Reshaping a nanobody against 7-cyano-7-deazaguanine reductase

The surface this nanobody covers, on bacterial NADPH-dependent 7-cyano-7-deazaguanine reductase, consists of an exposed strand, the end of a helix, and loops rich in glutamate and lysine. All the structures and outcomes here are computed by a model, not measured, and real binding may differ.

Target sequence: MSNKSAYEDLQKHVRSLKTPEIEVWKNQYPDKPYSVSIEIPEFTCICPKTGLPDFAFIKIEYAPDKCCIELKSFKMYTIFYRNIGIFNEHVINKILEDFVAACKPRWAKISGEFNPRGGIKTVVCREYKRK

Starting nanobody: QVQLQESGGGLVQAGGSLRLSCAASEHTDSFLGIGWFRQAPGKEREFVAAINTATDYTYYADSVKGRFTISRDNAKRTQYLQMSSLKPEDTAVYYCAAAREVLSVSRPEKWDYWGQGTQVTVSS

The predicted pose of the binder on its target:
Amino acid sequence: MSNKSAYEDLQKHVRSLKTPEIEVWKNQYPDKPYSVSIEIPEFTCICPKTGLPDFAFIKIEYAPDKCCIELKSFKMYTIFYRNIGIFNEHVINKILEDFVAACKPRWAKISGEFNPRGGIKTVVCREYKRK
Amino acid sequence: QVQLQESGGGLVQAGGSLRLSCAASEHTDSFLGIGWFRQAPGKEREFVAAINTATDYTYYADSVKGRFTISRDNAKRTQYLQMSSLKPEDTAVYYCAAAREVLSVSRPEKWDYWGQGTQVTVSS
């Protein structure tokens, strides 16, 4: 018989999880291809199985189109996860989906390097490209 | 000067529908954000719905999700709020708003242009 933690049921609904707003501002160079790299070296969320914290270094790169991410709001967005039980794979996908929904970049890439647990280190990566 | 003018407000019975319109002096693509706020007597102005015109992503307050739909017609310089399943709690002055360069649904002070408001009253 499996024991469910209080956090496991969120995983079924992770894509609809209500999160703080990621604000955006108008890119004044929409005709110039450039990229922005954002690093979050102390990202934290909660392991759904154990209730203990997971730690990660997260890097996001993106090429802005019409709008850019407002960094203070994005910082608050990432801090929200400190009390959220979410699998490493799910949180990286959720962040990229929310990021892309906010600013619709030409492309974006995310990687999350999670600290080892149980002798296993997980690195989760995902890319978005506009068609 | 940017001008926004709401129309379509009025008195409606609970469960009814209303469509609000907002005519702008510029095409909606000239703004990063377009949307609606409302203010009931004795309460602070609250967010209702918005569109990010760069991405076409739509935002809704939890209290209106599933009942209200925001849309726009860029060529007609108009945004719309279709309201369905109206409740007495929806009674408020509804304001059309636009933001030129910064979009924030949680901070009304970031919105640059406002209409004068249209009253919506929902009777039980």

Numbering runs sequentially along each chain, not by an antibody scheme. At the start, the binder's CDR3 loop pairs with the backbone of target V24 and K26 and meets target E21 and E23. CDR1 rests on the strand, and CDR2 lies by the helix end. Every replacement is made in the binder, on the best design so far, called the working design.

Q: What do L103W/R107Y do in CDR3?

A: Predicted affinity is far lower. Binder L103 shares a backbone hydrogen bond with target V24, and binder R107 forms a salt bridge with target E23. With both replaced, the nanobody cannot be placed reliably. Added bulk or lost charge could be responsible.

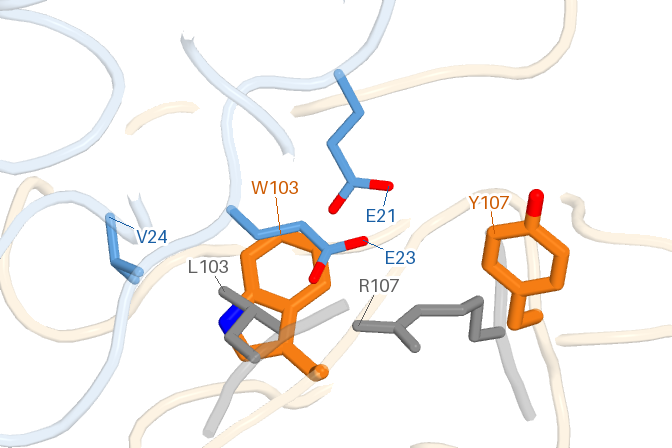
L103W/R107Y, with old side chains in gray, new ones in orange, and target E21, E23 and V24 in blue. Throughout, dashed lines are the polar contacts of just the one model drawn; a bond that most other predictions lack is treated as absent in the text.

Q: What about V105T, which swaps a methyl for a hydroxyl?

A: Predicted affinity is essentially unchanged, so valine stays. Threonine keeps valine's contacts with target E21 and adds a hydrogen bond to it. Losses elsewhere, including the bond from binder N52 to the target A102 backbone, may offset that gain.

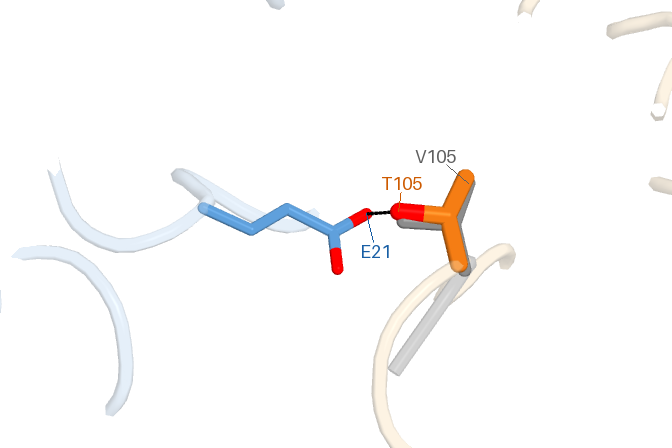
V105T beside target E21.

Q: How does S104W fare?

A: It is predicted to impair binding severely. The serine hydrogen-bonds to target E23, whereas the tryptophan design has no dependable pose. A large ring probably fits poorly where a small hydroxyl meets a carboxylate.

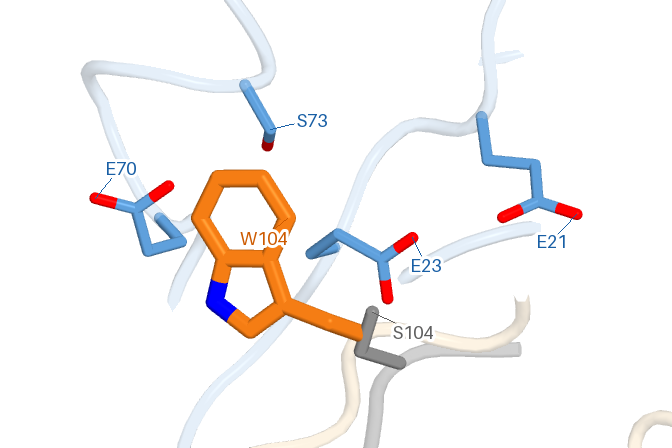
S104W with target E21, E23, E70 and S73.

Q: In CDR2, what comes of T55L?

A: Predicted affinity increases, and this becomes the working design. Threonine lies against target C103 and K104, while leucine reaches target K66, C67 and K104. The longer nonpolar chain may fill this patch better, although a few other contacts fall away. Binder S104 also gains a hydrogen bond to target E21.

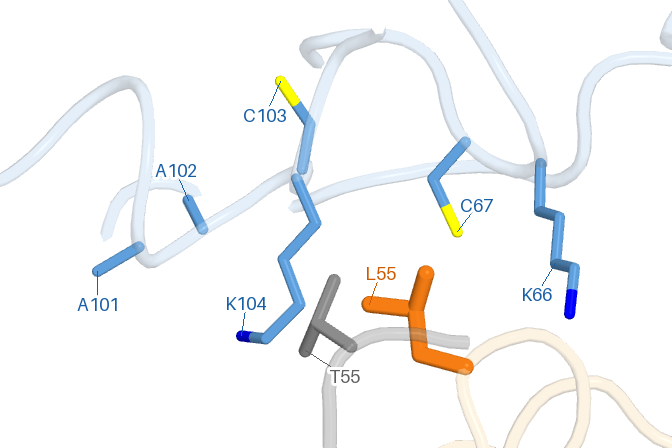
T55L among target K66, C67 and A101 to K104.

Q: Where does L55V/S104D lead?

A: The pair is expected to reduce affinity sharply. Leucine's packing and serine's bonds to target E21 and E23 give way to an uncertain pose. Aspartate may be repelled by those glutamates, and valine has less reach, but their effects cannot be separated.

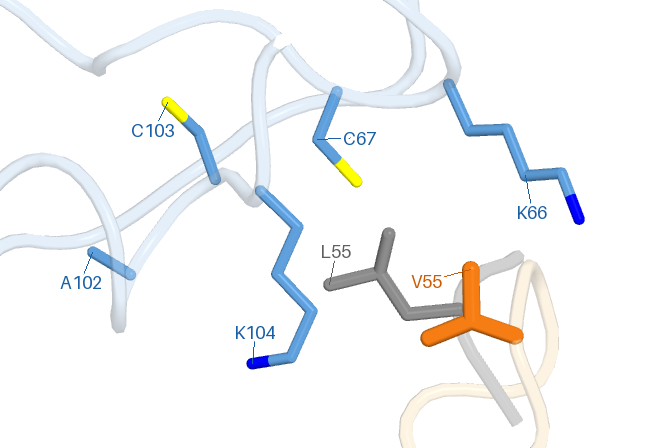
L55V laid onto the earlier pose, with target K66, C67, A102, C103 and K104.

Q: And L103A/S104Y?

A: Predicted affinity decreases steeply. The original residues bond to the target V24 backbone and the same two glutamates, and no convincing complex emerges once they are replaced. Tyrosine may crowd the site as tryptophan seems to, though trimming the leucine could also matter.

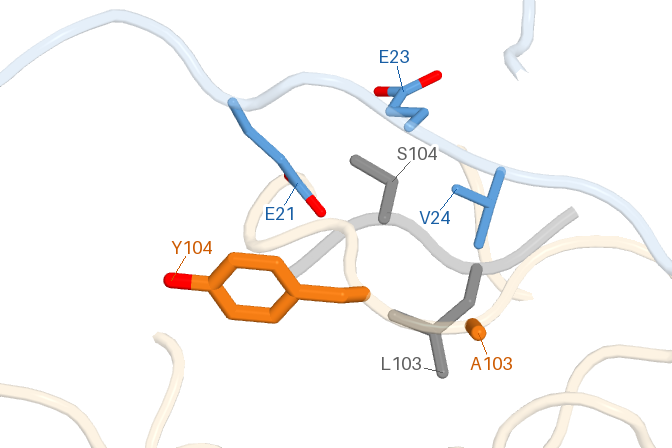
L103A/S104Y laid onto the earlier pose, with target E21, E23 and V24.

Q: What happens with two arginines, Y57R/V102R?

A: They are predicted to improve binding, and both join L55 in the working design. Binder Y57 leans on target K104, whereas R57 rests against target A101 and hydrogen-bonds to its backbone. Binder V102 only grazes the target, while R102 forms salt bridges with target E23 and E70. Positive charge suits that acidic patch, but neither replacement can take the credit alone.

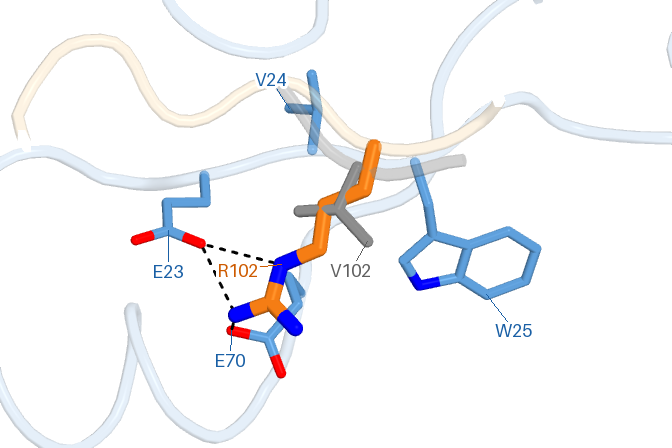
V102R with target E23, V24, W25 and E70.

Q: In CDR1, what is the effect of L32E?

A: Predicted affinity is much lower. Leucine covers target V24, W25 and K26, and with glutamate the binder finds no settled position. Burying a charge against these largely nonpolar contacts is probably costly.

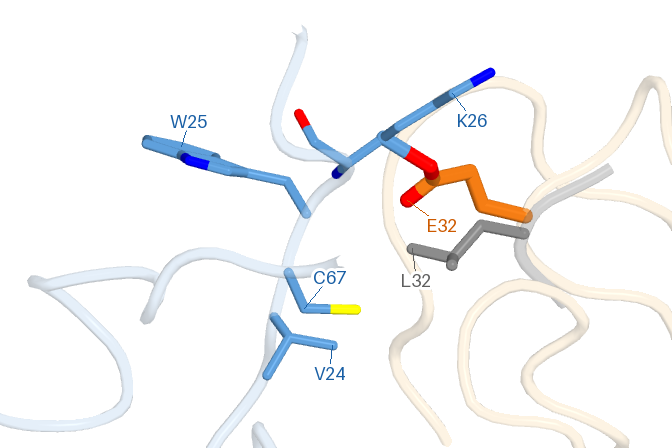
L32E facing target V24, W25, K26 and C67.

Q: What follows from removing a charge with E101Q?

A: Predicted affinity holds steady, and glutamate is retained. Both residues pair with the target K26 backbone and hydrogen-bond to target Q28, and glutamine also touches target W25. The charge itself seems dispensable.

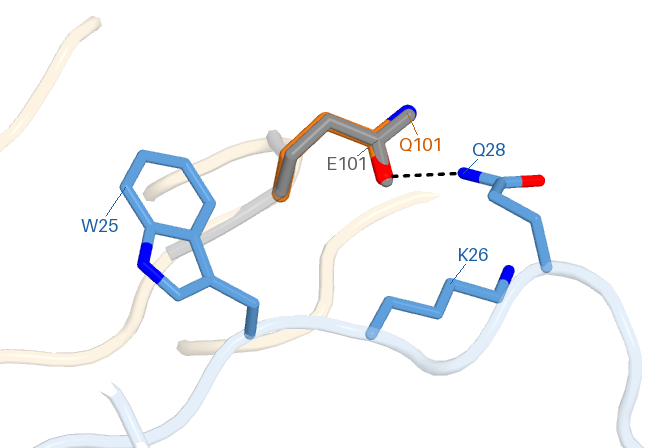
E101Q alongside target W25, K26 and Q28.

Q: How does the interface take R57P?

A: This design is expected to reduce affinity. Arginine's packing and hydrogen bond at target A101 disappear, and proline makes no lasting contact. Its short ring may lack reach, or may strain the binder's backbone.

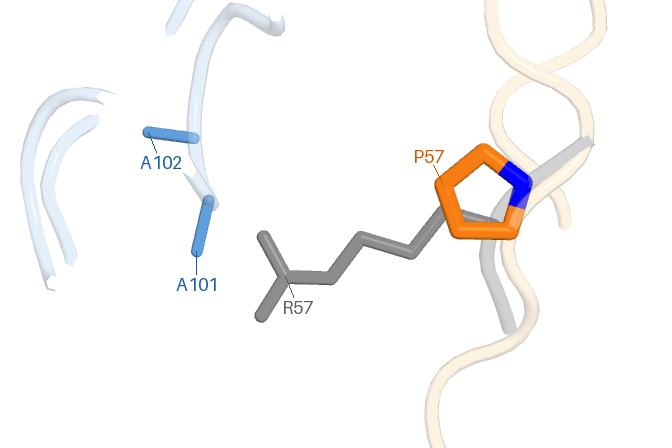
R57P near target A101 and A102.

Q: What do N52D/R57T bring?

A: Predicted affinity decreases greatly. Binder residue 52 only brushes target V24 and C67 in either form, while threonine loses the hold on target A101 and scarcely reaches target K104. That loss may contribute, but the contacts do not explain so large a drop.

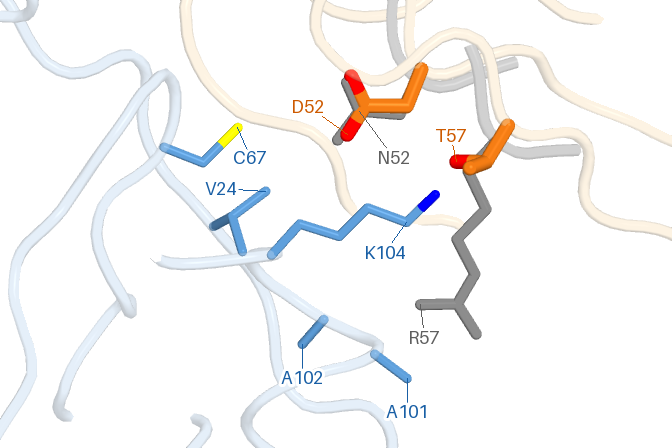
N52D/R57T with target V24, C67, A101, A102 and K104.

Q: What about N52G/S106K?

A: They are predicted to impair binding strongly. Binder S106 bonds to target E21 through both backbone and side chain, but lysine hardly meets it despite the opposite charge. Glycine loses asparagine's faint contacts, and binder L55 leaves target C67. Either the lost bonds or a looser CDR2 could account for the result.

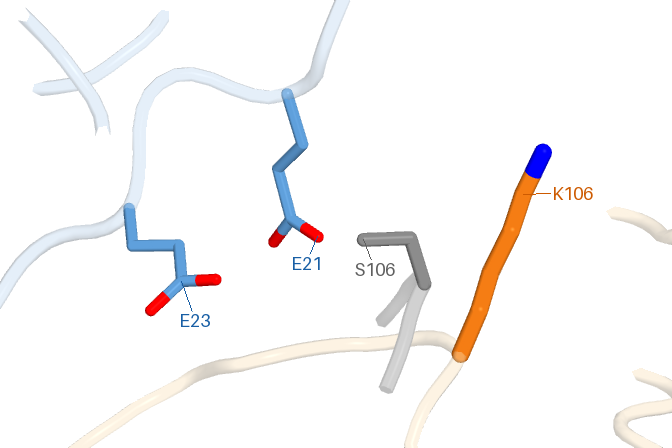
S106K next to target E21 and E23.

Q: What does R102N do?

A: Predicted affinity is about the same, so arginine stays. The salt bridges to target E23 and E70 vanish, and asparagine merely skims target V24 and W25. Those bridges apparently add little, perhaps because water competes for the charges.

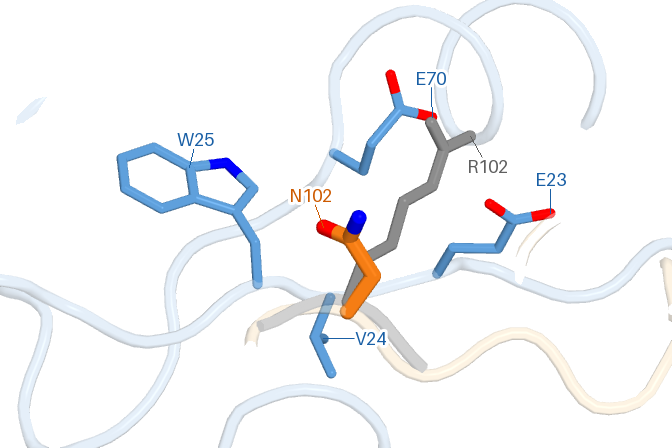
R102N with target E23, V24, W25 and E70.

Q: How does R57I compare?

A: It is expected to leave affinity much as it is, and is not adopted. Isoleucine trades arginine's contacts with target A101 for packing against target K104, and binder L55 regains target K66. Nonpolar contact seems able to stand in for the hydrogen bond. Since either arginine can be replaced singly, the source of their joint gain remains unclear.

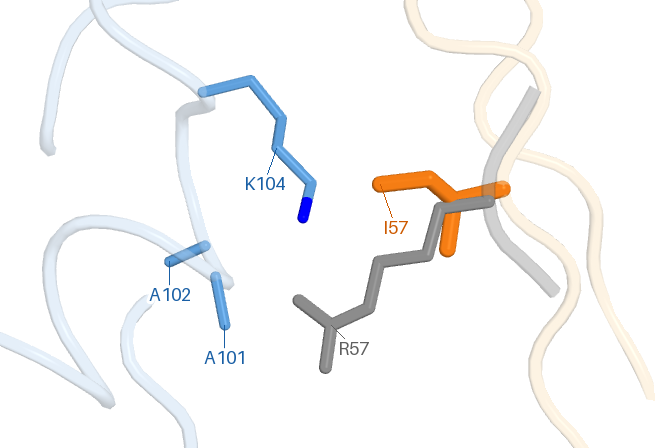
R57I beside target A101, A102 and K104.

Q: What comes of an aromatic ring in CDR1, L32Y?

A: Predicted affinity is far lower. Tyrosine keeps leucine's contacts with target V24 and K26 but exchanges target W25 for C67. Elsewhere, binder L103 loses its backbone bond to target V24, and binder R57 nears the like-charged target K104. The larger ring may push the interface out of alignment.

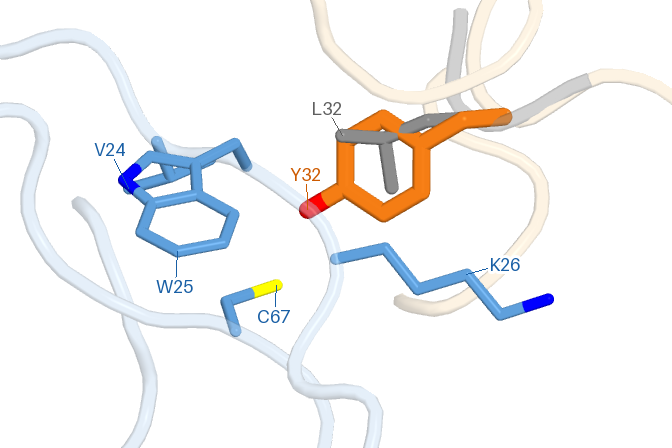
L32Y facing target V24, W25, K26 and C67.

Q: And S106T, which adds a methyl?

A: Predicted affinity barely moves, and serine remains. Threonine loses serine's hydrogen bonds to target E21 and keeps only a light touch. Losing those bonds is therefore unlikely to explain N52G/S106K by itself.

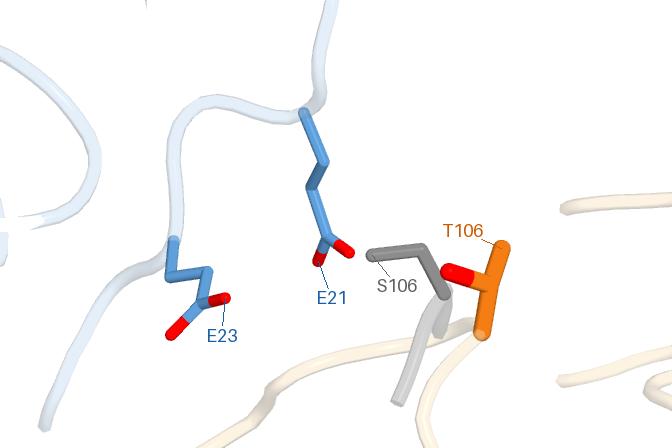
S106T near target E21 and E23.

The best design overall carries T55L/Y57R/V102R. Its interface is modelled with confidence, and its predicted affinity is far higher than that of the starting nanobody.

Final nanobody: QVQLQESGGGLVQAGGSLRLSCAASEHTDSFLGIGWFRQAPGKEREFVAAINTALDRTYYADSVKGRFTISRDNAKRTQYLQMSSLKPEDTAVYYCAAARERLSVSRPEKWDYWGQGTQVTVSS

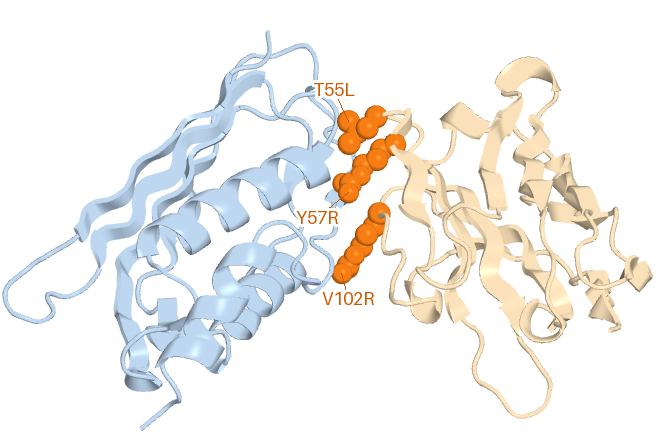
The final complex, with the target in pale blue, the binder in pale orange, and the T55L/Y57R/V102R side chains as orange spheres.

What does this target want from a binder? The predictions favor a CDR3 whose backbone, at binder 101 and 103, pairs with target K26 and V24, followed by a small serine at 104 facing target E23. Binder L103 and R107 are prudent to keep, though each is replaced only as part of a pair. Leucine is favored at binder 32, over the target strand, and at binder 55, against target C67, C103 and K104. Binder 57 appears to need a side chain that reaches the helix end, with arginine and isoleucine serving about equally.

The predictions tolerate glutamine at binder 101, asparagine at 102, and threonine at 105 or 106. They disfavor glutamate or tyrosine at binder 32, proline at 57 and tryptophan at 104. Paired replacements also suggest caution with aspartate or tyrosine at binder 104, lysine at 106, and changes to N52. On this charged surface, modelled affinity seems to depend more on fit and backbone pairing than on extra salt bridges.